Engineer: Which surface of the target does the binder cover?

Analyst: A stretch of helix and the strand beside it, on a DUF2007 domain-containing protein from Kordia. The binder is a nanobody. Every structure and effect on binding here is a model's prediction, presumably a fair guess, but never a measurement.

Engineer: The target sequence is MSKVKIYTTTEQIQAMDAKHILDEARINYFEINKMDRAYAGMLGGSIELHVAEEDVEKAAQLLSKLK

The starting nanobody is QVQLQESGGGLVQPGGSLRLSCTASESDPNFFFMGWYRQISGKERELVARILSRSGSTDYSDSVKGRFTITRDNTKNTVYLQMNSLKRGDTAVYYCNALDLTGPIAEFIWGQGTQVTVSS

Modelled complex:
Amino acid sequence: MSKVKIYTTTEQIQAMDAKHILDEARINYFEINKMDRAYAGMLGGSIELHVAEEDVEKAAQLLSKLK
Amino acid sequence: QVQLQESGGGLVQPGGSLRLSCTASESDPNFFFMGWYRQISGKERELVARILSRSGSTDYSDSVKGRFTITRDNTKNTVYLQMNSLKRGDTAVYYCNALDLTGPIAEFIWGQGTQVTVSS
């Protein structure tokens, strides 16, 4: 099962907004939180949201408004 | 920012053929897909054909299946749309489109469009 990164941010609030949008559309996502593992400086990491290939286009359309 | 440049549009008679091409400004873009949409006058843009970058799988609208073929070159920065058996209903502005995965948000990239006119 292939997963595609469609969103990354260094801000937890932005990640929360993106997750909320995907939840409302009932799109399953996989969160990879690199904030703790990055540990480069105190907040040098990122939060990534990945979706299955069949959901990429819809997820990208929904999240385009967060730019 | 990656840009898409189309070429190959023009005037053709019903039953004729045209080949469109679209080239990305970078030689190794990180796209989920590249493809073609069209806008028939008075209607919204609609999918024509697309090719997924990873698998090479293709997807076509029902209205063009069997008549149009999308292919891509080895560098994966150029796609072609071979349009055969053209009908008057294929008259539209054809836009190259890609979903770019490079930045923090997956982003739809559009070309400027190329006119295809099917008329006797």

How are they numbered?

Analyst: Sequentially along each chain, with no antibody scheme. Each step is compared with the baseline, the best design so far.

Engineer: Start with F to R at position 33, in the binder's CDR1.

Analyst: Computed binding goes up. F33 only grazes the target's E57, whereas arginine forms a salt bridge with it. A positive charge probably suits that acidic helix residue better than a ring does. The binder's F108 loses its contact with E57, but R33 joins the baseline.

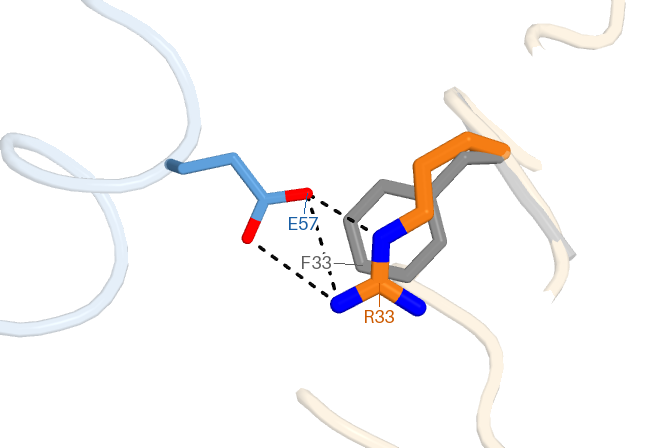
F to R at position 33 is shown by the target's E57, with the old side chain gray, the new one orange and target residues blue. Dashes in these pictures mark polar contacts in a single prediction; the text goes by what most predictions agree on, which may be fewer bonds.

Engineer: Next door, what about F to Y at position 32?

Analyst: That is expected to hurt. Phenylalanine lies against the target's V4, E53 and V56, and tyrosine keeps the valines but loses E53. The added hydroxyl may fit poorly in this partly greasy spot.

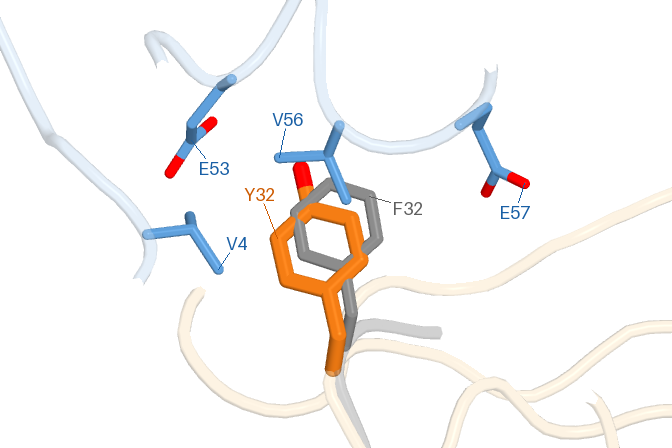
F to Y at position 32 is shown with the target's V4, E53, V56 and E57.

Engineer: In CDR3, how does P to V at position 104 fare?

Analyst: It ranks worse. Both residues make a backbone hydrogen bond with the target's strand at T8, but valine loses proline's packing against that residue, which may be the cost. The binder's I105 also slips off the target's L66.

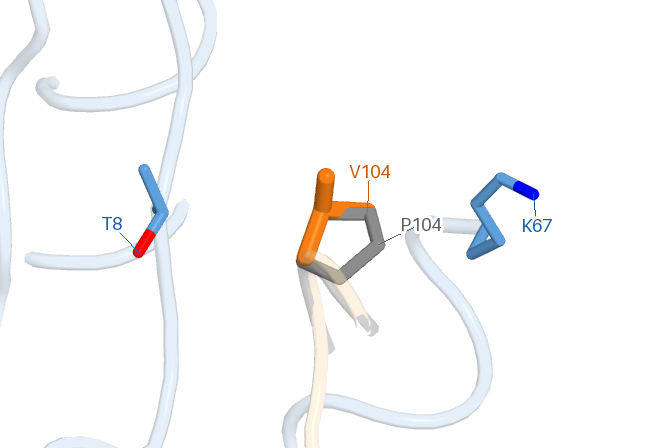
P to V at position 104 is shown with the target's T8 and K67.

Engineer: And P to M at position 104?

Analyst: Computed binding holds level. Methionine keeps the backbone bond and the packing at T8, and also reaches the target's T9. That extra reach brings no evident gain, so proline stays.

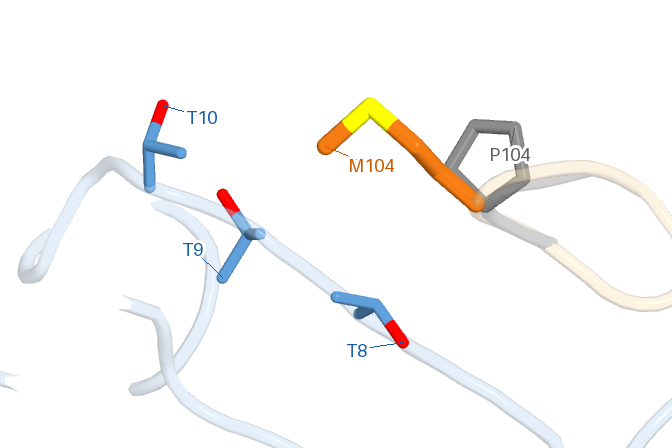
P to M at position 104 is shown with the target's T8, T9 and T10.

Engineer: What about a charge, P to E at position 104?

Analyst: The ranking hardly moves, and the baseline stands. Glutamate also keeps both interactions with T8. I105 loses L66 here too, so that loss alone is unlikely to explain valine's result.

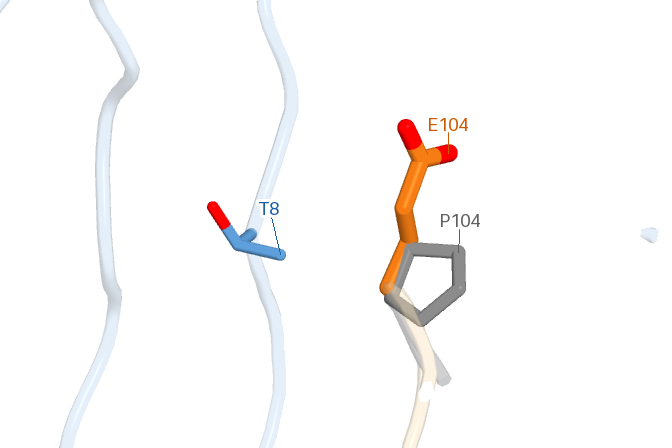
P to E at position 104 is shown with the target's T8.

Engineer: What does A to P at position 106, also in CDR3, do?

Analyst: It is expected to enhance affinity. Alanine touches the target's I6 and shares a backbone hydrogen bond with it. Proline, lacking an amide hydrogen, gives up the bond, but nestles against I6 and the helix residues A60, L63 and S64. Filling this mostly nonpolar space, and perhaps stiffening the loop, seems to outweigh the loss.

Elsewhere, the binder's L101 shifts from V4 to I6, R50 and L52 gain packing with E57 and E53 respectively, and I105 leaves L66. The baseline now carries R33 and P106.

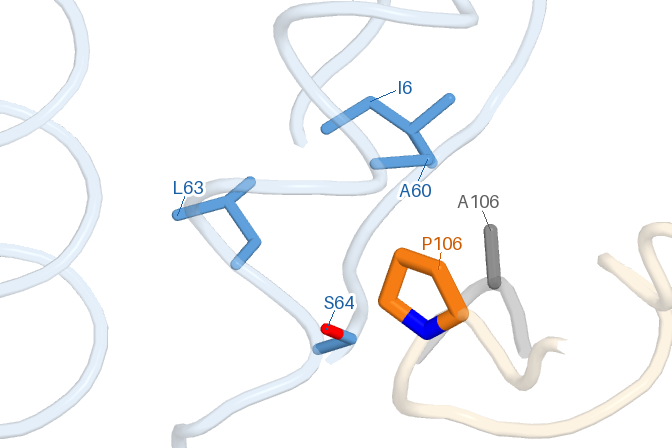
A to P at position 106 is shown with the target's I6, A60, L63 and S64.

Engineer: Staying in CDR3, L to F at position 99?

Analyst: Computed binding drops sharply. Leucine rests on the target's A60, while with phenylalanine the model finds no reliable placement for the binder. The ring may be too bulky so near the helix.

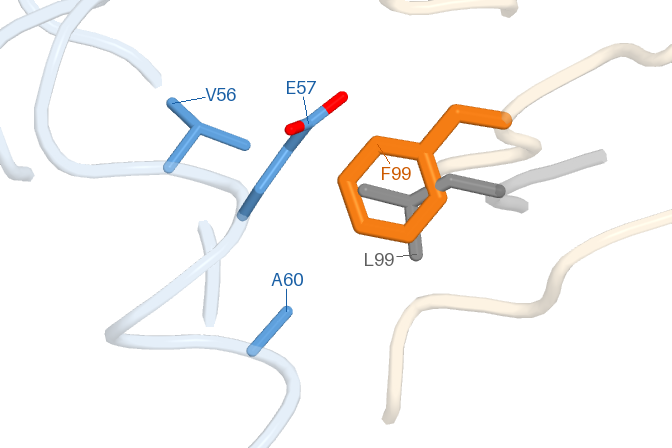
L to F at position 99 is shown with the target's V56, E57 and A60.

Engineer: In CDR2, what comes of R to P at position 50?

Analyst: It is expected to reduce affinity. Arginine lies against the target's E57 and forms a salt bridge with it, while proline makes no lasting contact. The binder's framework Y37 regains a hydrogen bond to E57, apparently too little to replace the charge pair. Proline may also strain the binder's backbone.

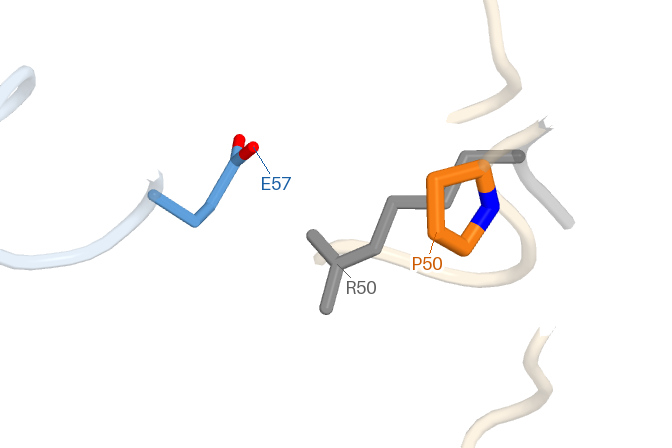
R to P at position 50 is shown with the target's E57.

Engineer: Does P to F at position 104 make a difference?

Analyst: No real one is predicted, so it is not kept. Phenylalanine preserves the backbone bond and packing at T8, although the binder's L52 loses E53. The substitutions tolerated at 104 all keep both interactions with T8.

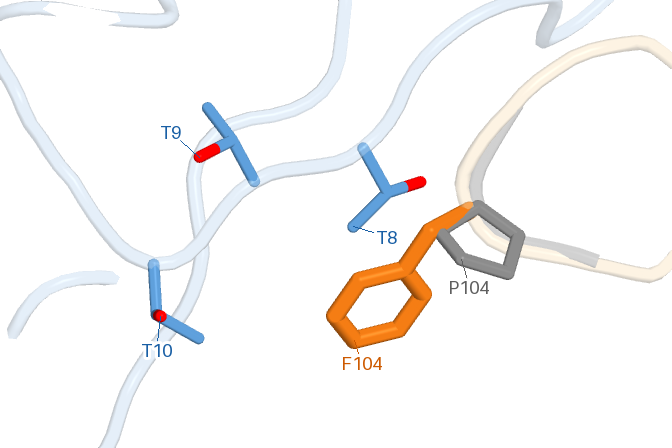
P to F at position 104 is shown with the target's T8, T9 and T10.

Engineer: And R to N at position 54, in CDR2?

Analyst: It ranks level with the baseline, which stays. R54 hydrogen-bonds to the target's S2 in the starting design, but by now has no stable partner, and asparagine finds none either. The binder's I105 loses S64 and K67 without apparent cost.

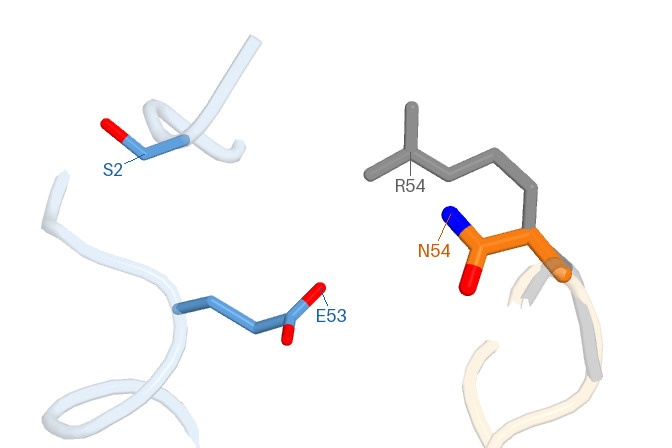
R to N at position 54 is shown with the target's S2 and E53.

Engineer: How about L to M at position 101, in CDR3?

Analyst: That is expected to hurt badly. Both side chains touch the target's I6, so the local contact does not explain it. Elsewhere, packing is lost between the binder's R50 and E57, P106 and L63, and F108 and S64. Leucine's branched shape may help seat the whole interface.

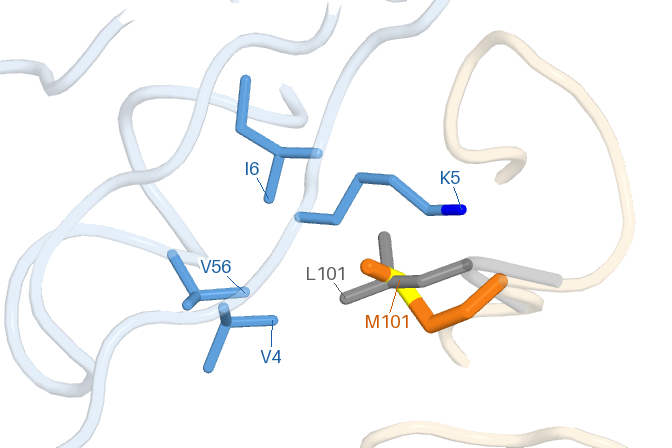
L to M at position 101 is shown with the target's V4, K5, I6 and V56.

Engineer: What happens with L to N at position 52, in CDR2?

Analyst: Computed binding is essentially unchanged. Leucine leans on the target's E53, and asparagine hydrogen-bonds to it instead. The trade looks even, and leucine remains.

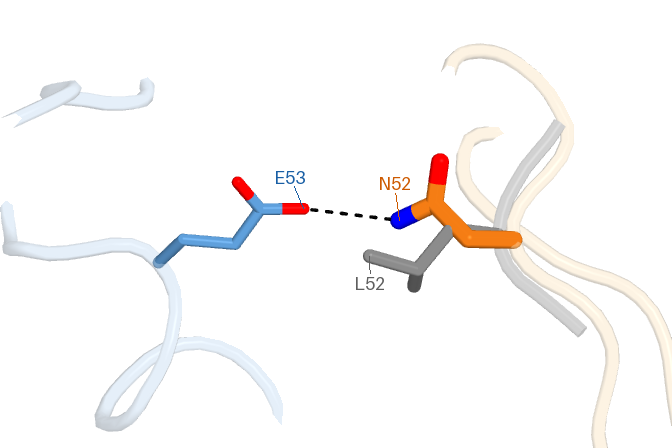
L to N at position 52 is shown with the target's E53.

Engineer: And I to R at position 105, in CDR3?

Analyst: It is expected neither to help nor to hurt. Isoleucine touches the target's Y7, S64 and K67. Arginine keeps Y7 and hydrogen-bonds to the backbone of S64 and L66, plausibly making up for the lost packing. The baseline keeps isoleucine.

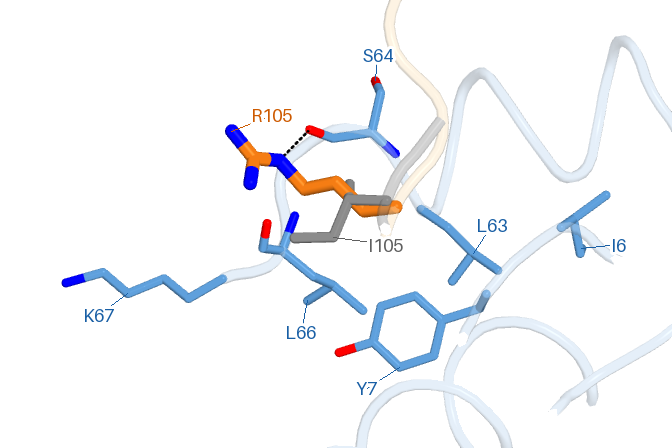
I to R at position 105 is shown with the target's I6, Y7, L63, S64, L66 and K67.

Engineer: What about a smaller residue, L to S at position 52?

Analyst: The ranking is much the same, so leucine stays. Serine gives up the contact with E53 and makes no other, which suggests this position contributes little.

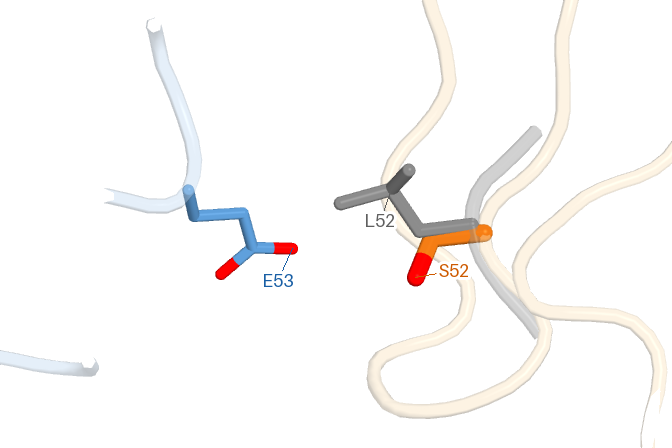
L to S at position 52 is shown with the target's E53.

Engineer: Back in CDR1, F to I at position 32?

Analyst: It ranks far worse. Phenylalanine covers the target's V4 and V56 in this baseline, and with isoleucine no dependable complex is predicted. Together with tyrosine's result, this suggests the site prefers a flat, wholly nonpolar ring.

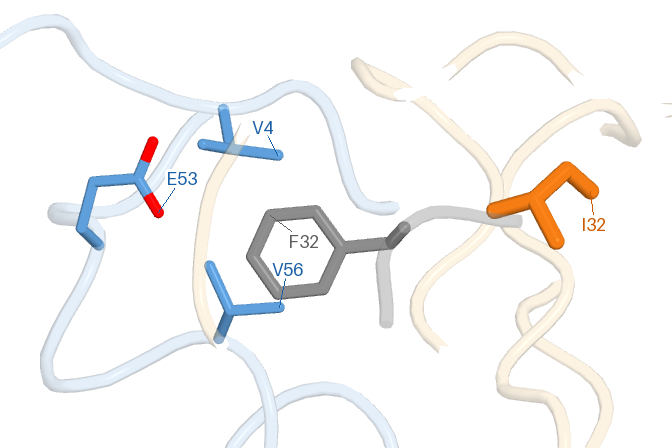
F to I at position 32 is shown with the target's V4, E53 and V56.

Engineer: What of F to T at position 108, in CDR3?

Analyst: A large loss of affinity is expected. The ring spans the target's A60, Q61 and S64, and with threonine the binder's position becomes uncertain. A small polar side chain probably cannot cover that length of helix.

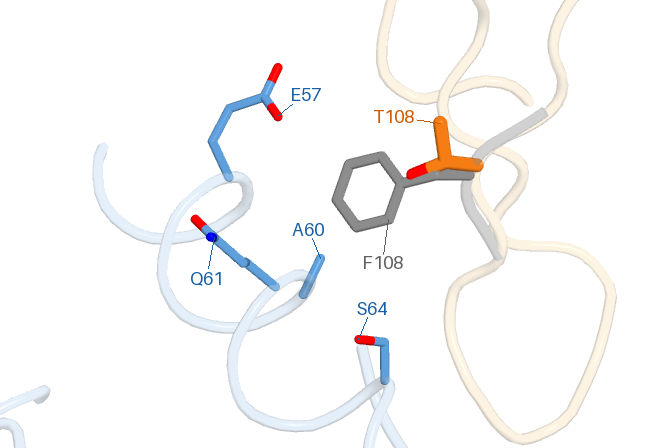
F to T at position 108 is shown with the target's E57, A60, Q61 and S64.

Engineer: And L to N at position 101?

Analyst: Computed binding falls steeply. Leucine meets the target's I6, whereas asparagine leaves the model without a trustworthy arrangement. A polar amide is a poor partner for isoleucine, but nonpolar methionine also fares badly, so shape probably matters too.

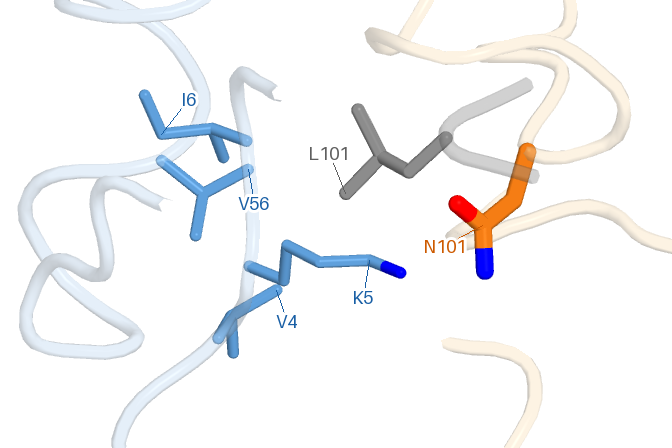
L to N at position 101 is shown, laid onto the earlier design's pose, with the target's V4, K5, I6 and V56.

Engineer: Which design comes out best overall?

Analyst: The one with F to R at position 33 and A to P at position 106. It ranks far better than the start, and its interface is predicted with confidence.

Its sequence is QVQLQESGGGLVQPGGSLRLSCTASESDPNFFRMGWYRQISGKERELVARILSRSGSTDYSDSVKGRFTITRDNTKNTVYLQMNSLKRGDTAVYYCNALDLTGPIPEFIWGQGTQVTVSS

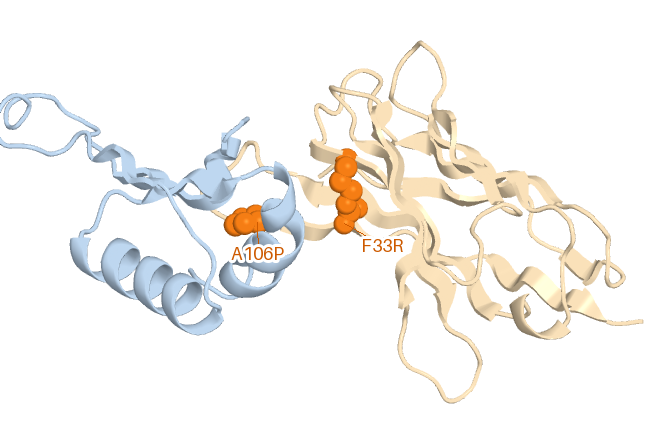
The whole final complex is shown, target pale blue and binder pale orange, with the side chains that differ from the start as orange spheres.

Engineer: So what does this target want from a binder?

Analyst: The predictions favor positive charge around the target's E57, supplied by the binder's R33 and R50, and closely fitted nonpolar side chains across the helix and strand. That means phenylalanine at 32 against V4 and V56, leucine at 99 against A60, leucine at 101 against I6, proline at 106 between I6 and the helix, and phenylalanine at 108 along A60, Q61 and S64.

Binder positions 52, 54 and 105 tolerate the changes tried, as does 104 when its packing and backbone bond with T8 survive. The predictions argue against valine at 104, proline at 50, a bulky ring at 99 and small or polar replacements at 108 and 101. Even seemingly mild swaps at 32 and 101 are disfavored.